The target was the MD-2-related lipid-recognition domain-containing protein from Rhizophagus.

Target sequence: MNQSFVFVIILLTTLFTVNTRATIFYQCPETPTLLPLNVTIAPDPLAAGSFGSFSISGTLNNAITSNTQLVIMFSDTNQDPLVPLYIQNFQDTSGQQINVNVQVPTPINFPADYCIAIVVGNPNNSPNQSFDTYGCAYATYGQMTETNSIMSVVEDSYPVADQNMYY

Starting minibinder sequence: SERIITYLKNMLPFIKHYRFEQAIKMVRQNLAMVKARVDGDDEEIQELIEEVEEAVEEAEEEVEEREGEESSSDSN

Folding the sequences together gives this model.
């Protein structure tokens, strides 16, 4: 084989190599006592304006009830939701183990810097807290400037019936 | 309240893109909870809520039209 042909083959194989770094989901910094959630996504990274497959498993710090919800939030650097929060109750409401696969509509456009937060817990009616968190994981993309407020951003964005509404 | 405005504005391109029952349910759930959180005195917020509701109704009519056509076709 001549060098030109071998070089072309090497170039072609590098073009087929998808430079993908698997998305890493971290334990939320605000909840160091929670057991970690295991999260994988497909495609990785997610495609814009399409469905993403989320595989979420782990052990919660509390038992699952009929009120327990899975919440998935996409946010930008201003901590604003990019799309409506994905909110789903659990079909199996027993035990503390989760193993779910969900298809999530993704943002129409991803900014260069964004966050994916995954929270499991119960909504509550407390004036100071809208959500009791039993599991939390997050991933960041690009140059996020802050990662120490993941759960508080989700709680502030969670659309609960607010007991603090005038009554 | 500027976060609520941004949240509502982001629902519009979402529901205009995703013409599915699941996406309609997502927007309705999130919108209902936003409505429960706000007082209704802010005209900008109320106008956005109405705009989102209109977009949801358009998406729902499209989904129902697809389902009706499939049902009618199967029935005949």
């Amino acid at each position: 084989m001549n060098q030109s042909f071998v070089f072309v083959i090497i170039l072609l194989t590098t073009l087929f190599t998808v430079n993908t770094r698997a998305t890493i989901f971290y334990q939320c910094p605000e909840t160091p006592t929670l057991l970690p959630l295991n999260v994988t996504i497909a495609p990785d990274p997610l495609a814009a304006g399409s469905f993403g497959s989320f595989s979420i498993s782990g052990t919660l710090n509390n038992a699952i009830t009929s009120n327990t919800q899975l919440v998935i939030m996409f946010s930008d650097t201003n901590q604003d939701p990019l799309v409506p929060l994905y909110i789903q109750n659990f079909q199996d409401t027993s035990g503390q183990q989760i193993n779910v696969n969900v298809q999530v509509p993704t943002p129409i456009n991803f900014p260069a810097d964004y966050c994916i937060a995954i929270v499991v817990g119960n909504p509550n009616n407390s004036p100071n807290q809208s959500f009791d968190t039993y599991g939390c994981a997050y991933a960041t993309y690009g140059q996020m400037t802050e990662t120490n407020s993941i759960m508080s951003v989700v709680e502030d964005s969670y659309p609960v019936a607010d007991q603090n509404m005038y009554y | 309240s500027e976060r609520i405005i941004t949240y509502l504005k982001n629902m519009l391109p979402f529901i205009k893109h995703y013409r599915f029952e699941q996406a309609i349910k997502m927007v309705r759930q999130n919108l209902a909870m936003v409505k429960a959180r706000v007082d209704g005195d802010d005209e900008e917020i109320q106008e956005l809520i109405e705009e989102v509701e209109e977009a949801v109704e358009e998406a729902e009519e499209e989904v129902e039209e697809r389902e009706g056509e499939e049902s009618s076709s199967d029935s005949n």

All structures and changes in binding were computed, not measured.

The first trial made the mutation Pro13→Asp in the binder's first helix, where the proline grazed target Ile108. With this mutation made, binding to the target was predicted to be poorer, and the starting design remained the running best. The aspartate had the same marginal contact, while binder Arg37 lost its hydrogen bond to the backbone of target Asp156. A carboxylate is costly to strip of water and may have been a poor neighbour for the nonpolar isoleucine.

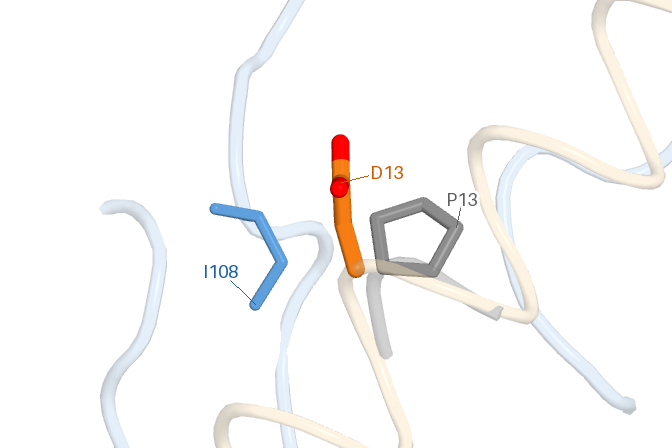
Pro13→Asp beside target Ile108, with the old side chain in gray, the new one in orange and the target's residues in blue. Dashes in these pictures mark polar contacts in a single prediction; the text counts only contacts that most of the models share.

The second trial tested His17→Gln, one helical turn along. The histidine lay against target Gly49 and Ile108 and formed a hydrogen bond to the Gly49 backbone. Predicted binding under this mutation was impaired, and histidine was retained. Glutamine still met Ile108 but gave up both the packing and the hydrogen bond at Gly49. Its long, flexible side chain may have been costlier to hold in place between these target loops.

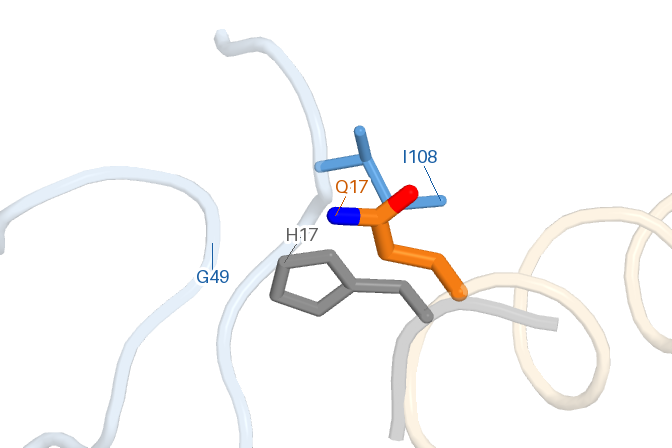
His17→Gln with target Gly49 and Ile108.

Glu2→Gln removed a charge near the binder's amino terminus, at a residue with no lasting contact with the target. When it was put into the binder, computed affinity held, and the running best was unchanged. Glutamine did not engage the target either, which probably explained the indifference.

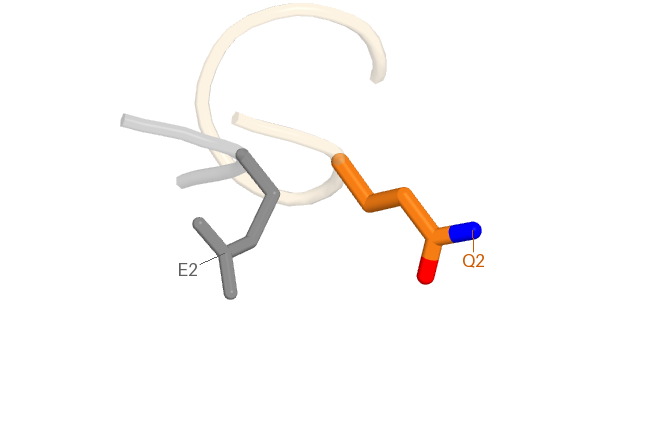
Glu2→Gln, with no target residue near enough to be drawn.

The fourth trial, Met26→Phe, moved to the second helix, where methionine rested on target Tyr86 and Pro105. Per the model, the mutation probably impaired recognition of the target, and it was not kept. Phenylalanine stayed on Tyr86 but exchanged Pro105 for target Ile87, and binder Tyr7 gained contact with target Pro84. The flexible methionine seemed better able than a rigid ring to bridge the strands carrying Tyr86 and Pro105.

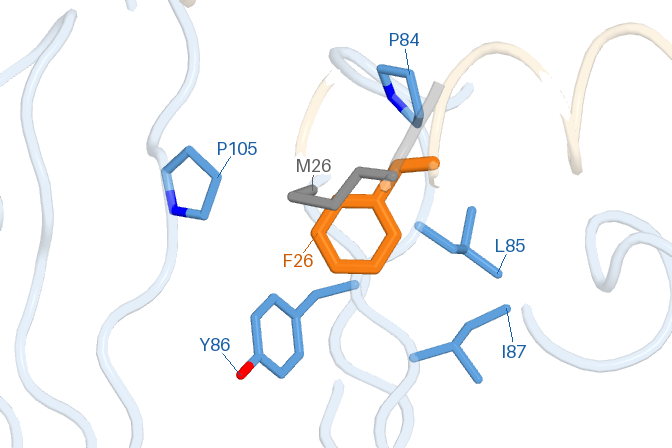
Met26→Phe with target Pro84, Leu85, Tyr86, Ile87 and Pro105.

Phe14→Tyr added a hydroxyl to a first-helix ring that sat on target Val83, Pro84 and Pro105. If this change was made, binding was expected to be poorer, so phenylalanine stayed. Tyrosine touched the same residues, and binder Tyr7 again reached Pro84, so the contacts did not explain the result. One possibility was that the hydroxyl lost contact with water on this nonpolar patch without finding a partner in return.

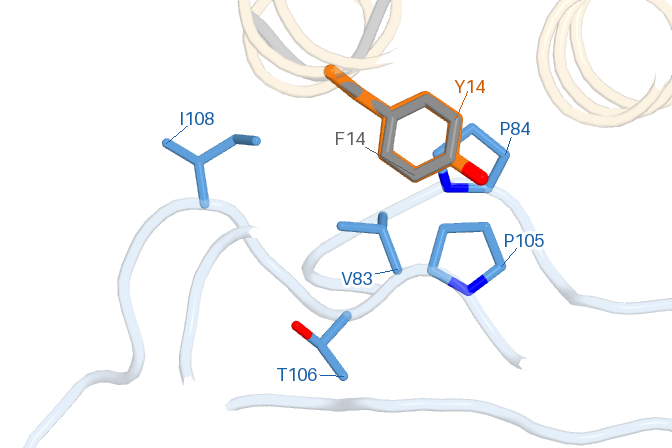
Phe14→Tyr with target Val83, Pro84, Pro105, Thr106 and Ile108.

The sixth trial made Tyr18→Asn in the loop following the first helix. Tyrosine nestled against target Gly49, Ser50, Pro105 and Ile108 and hydrogen-bonded to the backbones of target Ser50 and Thr106. Modelled binding under this mutation was severely impaired, and the variant was discarded. Asparagine kept no persistent contact, and new packing of binder Tyr7 on target Pro84 and binder Phe20 on Pro105 did not compensate. Although an amide can form hydrogen bonds, it presumably lacked the reach and broad face with which tyrosine joined the two stretches of target chain.

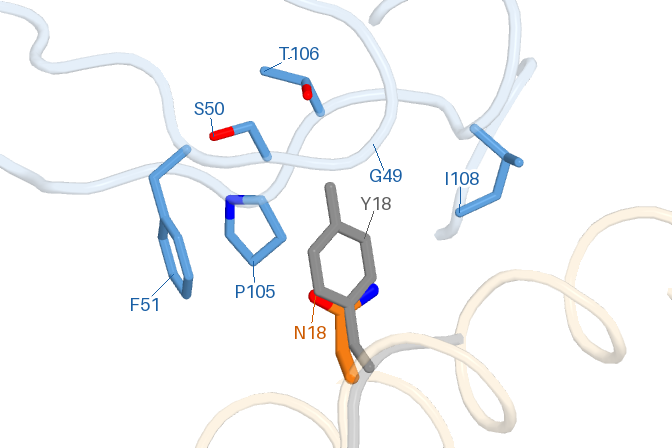
Tyr18→Asn with target Gly49, Ser50, Phe51, Pro105, Thr106 and Ile108.

Met33→Leu altered a second-helix residue that leaned on target Pro159. When leucine was put into the binder, predicted affinity rose, and this variant became the running best. Leucine lay against the same proline, so no new partner accounted for the gain. It favors helices and has fewer rotatable bonds than methionine, and may therefore have supplied a similar nonpolar surface while giving up less freedom on binding.

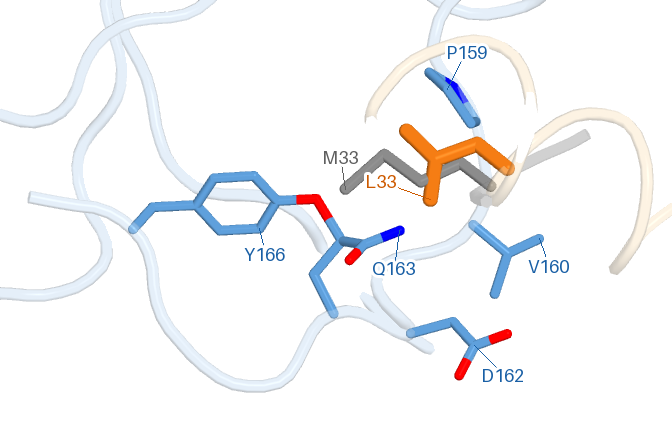
Met33→Leu with target Pro159, Val160, Asp162, Gln163 and Tyr166.

The eighth trial, Leu33→Thr, replaced that same leucine beside target Pro159. According to the model, it probably impaired recognition greatly, and leucine was retained. Threonine traded the proline contact for a hydrogen bond to the backbone of target Val160. Binder Phe20 gained contact with target Pro105, but the salt bridge from binder Arg3 to target Asp156 was lost, as were the packing of binder Gln29 on target Ile87 and the hydrogen bond from binder Asn30 to the target Leu85 backbone. A short polar residue here apparently unsettled the wider interface.

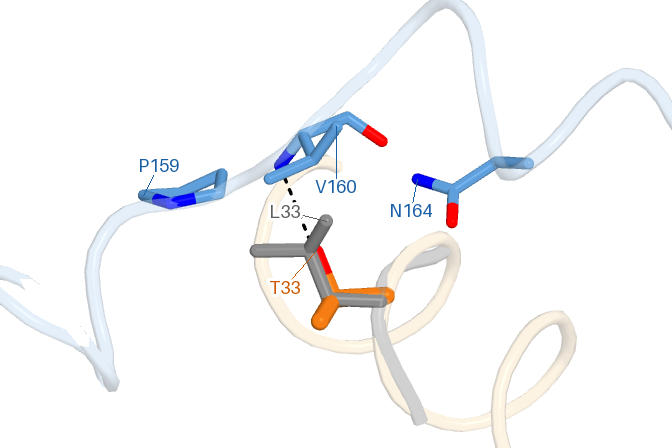
Leu33→Thr with target Pro159, Val160 and Asn164, the old binder superimposed on the new pose.

Asn10→Lys changed a first-helix residue that touched target Leu82 and hydrogen-bonded to the backbone of target Pro81. With this mutation made, binding was predicted to be better, and the running best now carried Met33→Leu + Asn10→Lys. Lysine kept the Leu82 contact without the hydrogen bond. Binder Tyr7 settled on target Pro84 and bonded to the target Leu85 backbone, and binder Phe20 reached target Pro105. In exchange, binder Arg3, Thr6 and Gln29 lost their respective interactions with target Asp156, Asp80 and Ile87. The benefit may have come from this reseating, or from a positive charge near the acidic target loop containing Asp76, although lysine formed no salt bridge.

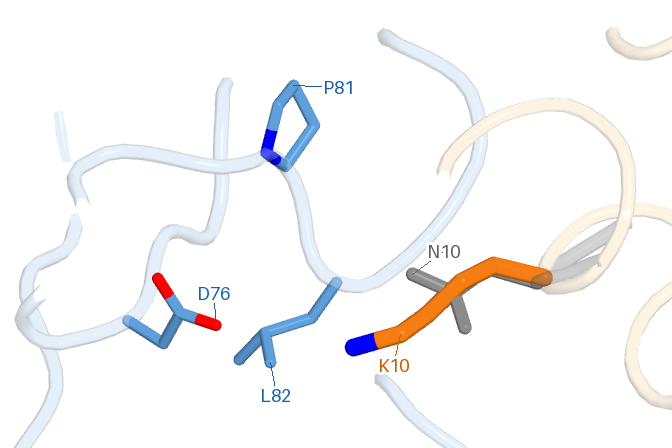
Asn10→Lys with target Asp76, Pro81 and Leu82.

The tenth trial, Val52→Ile, enlarged a third-helix residue lying away from the target. Computed binding under this mutation was preserved, and the running best stood. Isoleucine also stayed clear of the interface, and the binder seemed to accommodate its extra carbon.

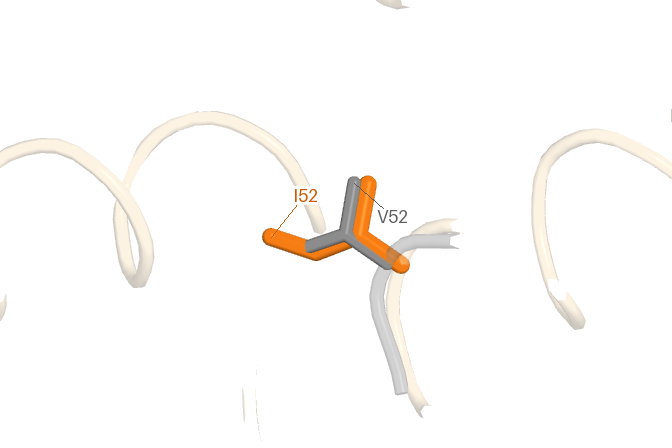
Val52→Ile, with no target residue within drawing distance.

Ser71→Gly removed a side chain near the carboxyl terminus that had no stable target partner. When glycine was introduced, predicted affinity held, and the mutation was not carried forward. Glycine likewise made no contact. Binder Tyr18 gained target Phe51, while binder Gln22 lost its hydrogen bond to the target Gln103 backbone and its packing on target Pro105, suggesting that those interactions were dispensable or readily offset.

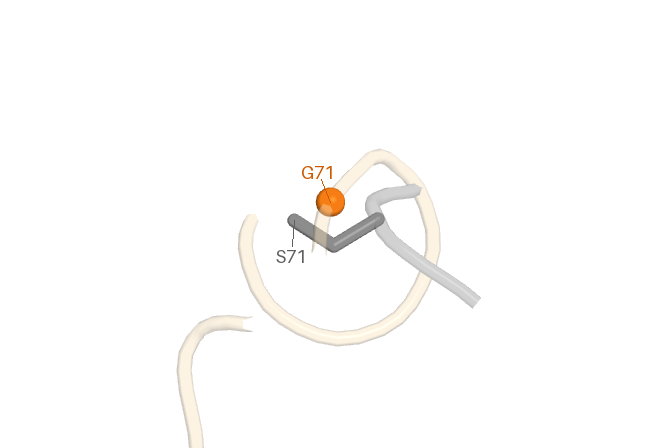
Ser71→Gly, with no target residue close enough to show.

The twelfth trial made Gln29→Trp in the second helix, where glutamine now only brushed target Ile87. Per the model, the mutation probably caused a large loss of recognition, and it was rejected. The variant could not be placed reliably on the target, so no contacts could be assigned to the tryptophan. Its bulky indole may have needed more room than the site offered, but this remained conjecture.

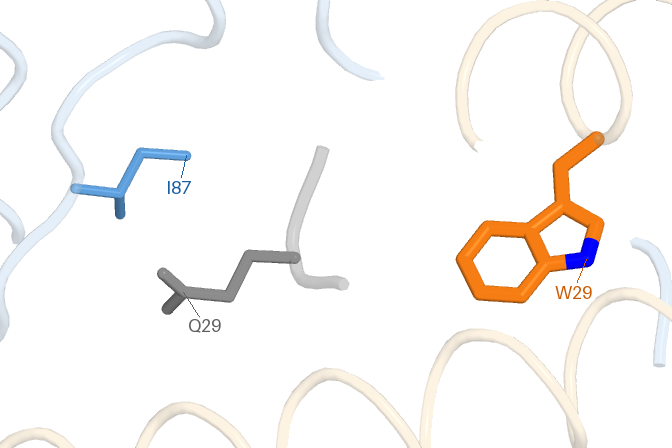
Gln29→Trp beside target Ile87, the variant superimposed on the earlier design's pose.

Glu64→Lys reversed the charge of a third-helix residue that did not engage the target. If this reversal was made, binding was expected to be comparable, leaving the running best as it was. Lysine found no target partner either, and the position was probably too remote for its charge to matter.

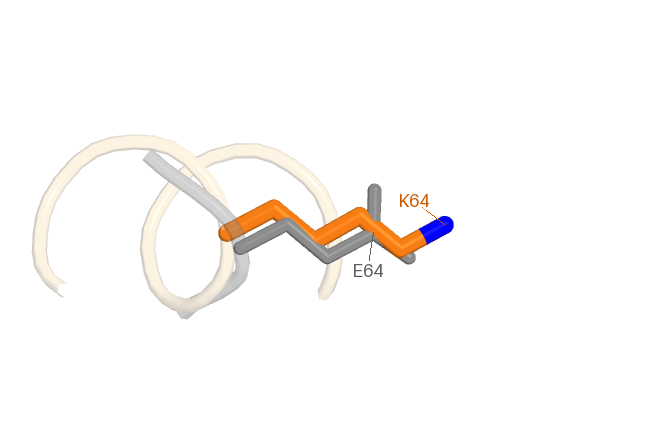
Glu64→Lys, with no target residue near enough to appear.

The fourteenth trial, Phe20→Thr, replaced a binder loop residue that lay on target Phe51 and Pro105. Predicted binding under this mutation was preserved, and the running best kept its phenylalanine. Threonine only skimmed Phe51, but binder Tyr18 now packed against that ring. The tyrosine may have covered for the loss, or the Phe20 contacts may have contributed little to begin with.

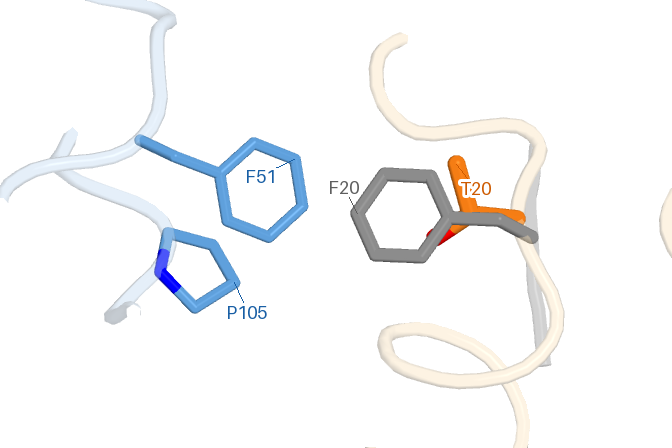
Phe20→Thr with target Phe51 and Pro105.

His17→Thr returned to the histidine that touched target Gly49 and Ile108 and bonded to the Gly49 backbone. When threonine was put there, modelled affinity held, and the running best did not change. Only the Ile108 contact survived. Binder Tyr18 also stopped packing on target Ser50 and Ile108, and binder Met26 on target Pro84. Since both threonine and glutamine abandoned Gly49, that loss alone could not explain the earlier setback with glutamine. The compact threonine perhaps fitted more easily beside Ile108, though the contacts did not settle the matter.

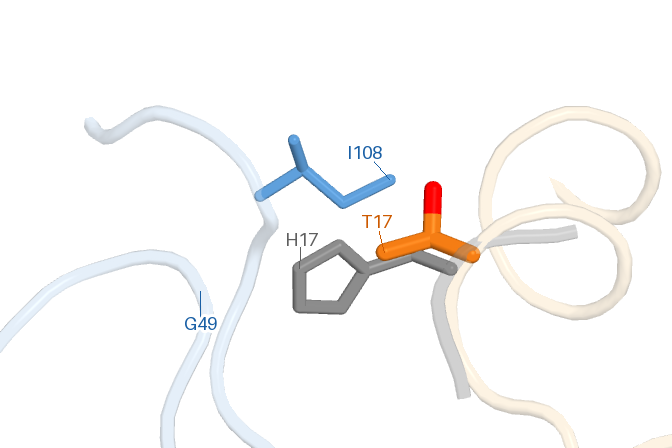
His17→Thr with target Gly49 and Ile108.

The sixteenth trial made Leu33→Ser, at a leucine that in the running best rested on target Tyr158. The model indicated that recognition was probably much impaired, and leucine stayed. Serine touched target Pro159 and Val160 and bonded to the Val160 backbone. Binder Tyr18 and Asn30 gained packing on target Thr106 and Pro159, respectively, but binder Tyr7 lost its bond to target Leu85, and binder Phe20 and Gln22 left target Pro105. As with threonine, a backbone hydrogen bond seemed a poor substitute for a larger nonpolar side chain.

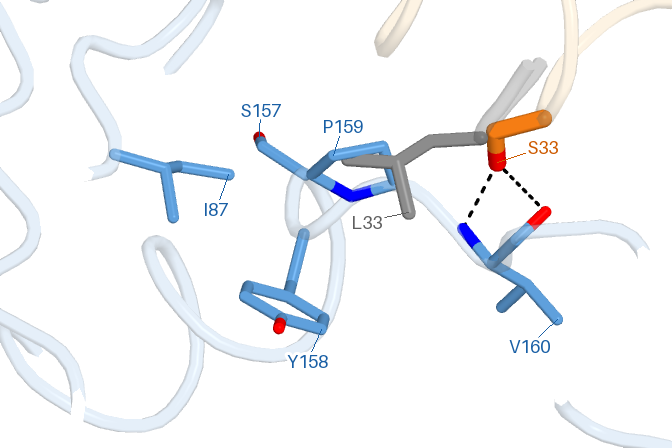
Leu33→Ser with target Ile87, Ser157, Tyr158, Pro159 and Val160.

Asn30→Val changed a second-helix residue that lay against target Pro84 and Leu85 and hydrogen-bonded to the Leu85 backbone. With this mutation made, binding was predicted to be poorer, and asparagine was kept. Valine retained only Pro84. Binder Tyr7 lost its Pro84 packing and Leu85 bond, and binder Gln22 its bond to target Gln103, while binder Tyr18 and Leu33 gained target Thr106 and Ser157, respectively. Because a valine side chain cannot hydrogen-bond, the likely cost was leaving the Leu85 backbone without its binder partners.

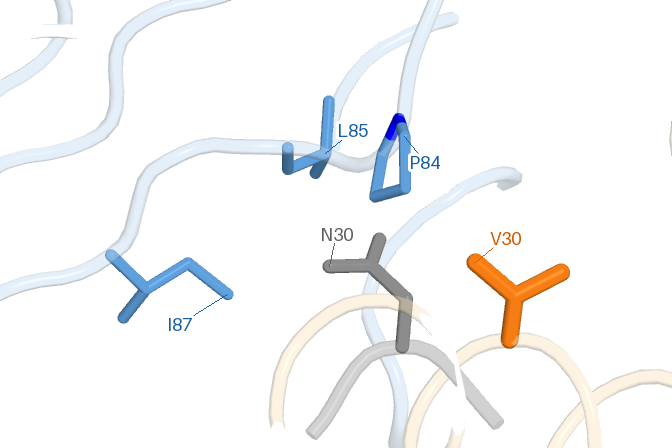
Asn30→Val with target Pro84, Leu85 and Ile87.

The eighteenth trial, Ala36→Ser, added a hydroxyl to a second-helix methyl group that sat on target Pro159. Computed binding under this mutation was sharply impaired, and alanine remained. Serine held no stable contact, binder Arg37 slipped off target Tyr158, and binder Phe20 left target Pro105. New interactions of binder Tyr18, Gln22 and Leu33 with target Thr106, Tyr86 and Pro159, respectively, did not compensate. The nonpolar proline ring probably suited a methyl group better than a hydroxyl in need of a partner.

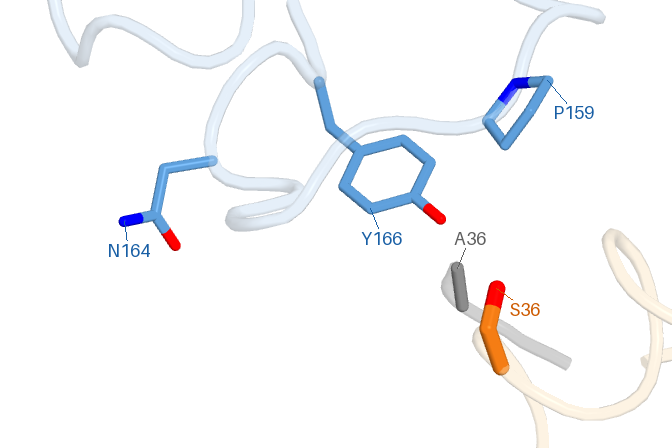
Ala36→Ser with target Pro159, Asn164 and Tyr166.

The best design overall carried Asn10→Lys + Met33→Leu. It was predicted to bind far better than the starting design, and its interface was modelled with confidence.

Final sequence: SERIITYLKKMLPFIKHYRFEQAIKMVRQNLALVKARVDGDDEEIQELIEEVEEAVEEAEEEVEEREGEESSSDSN

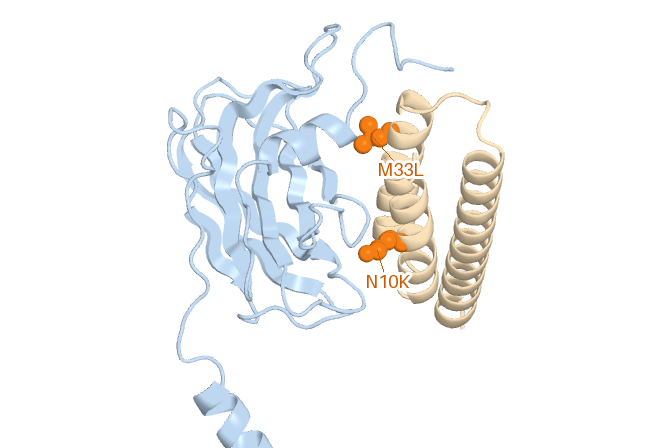
The final complex, with the target in pale blue, the binder in pale orange and the side chains from Asn10→Lys + Met33→Leu as orange spheres.

Taken together, the predictions favored a binder that laid nonpolar side chains on the target's proline-rich surface and hydrogen-bonded to the backbone nearby. Binder Tyr18 did both, reaching target Ser50 and Thr106 while covering Pro105. Around target Pro84 and Pro105, the model preferred an unsubstituted phenyl ring at binder position 14 and a flexible methionine at 26. The target Leu85 backbone was served by binder Asn30 and Tyr7, and the target's acidic loop by binder Lys10 and Arg3, although Tyr7 and Arg3 were never varied. Beside target Tyr158 and Pro159, the favored binder residues were leucine at 33 and alanine at 36.

Binder positions 2, 52, 64 and 71 were indifferent to the mutations tried, and 17 and 20 tolerated threonine. The predictions argued against aspartate at 13, tyrosine at 14, glutamine at 17, phenylalanine at 26 and valine at 30. They weighed most heavily against shortening Tyr18 to asparagine, placing tryptophan at 29, and putting small hydroxyl-bearing residues at 33 or 36, even where a new hydrogen bond resulted.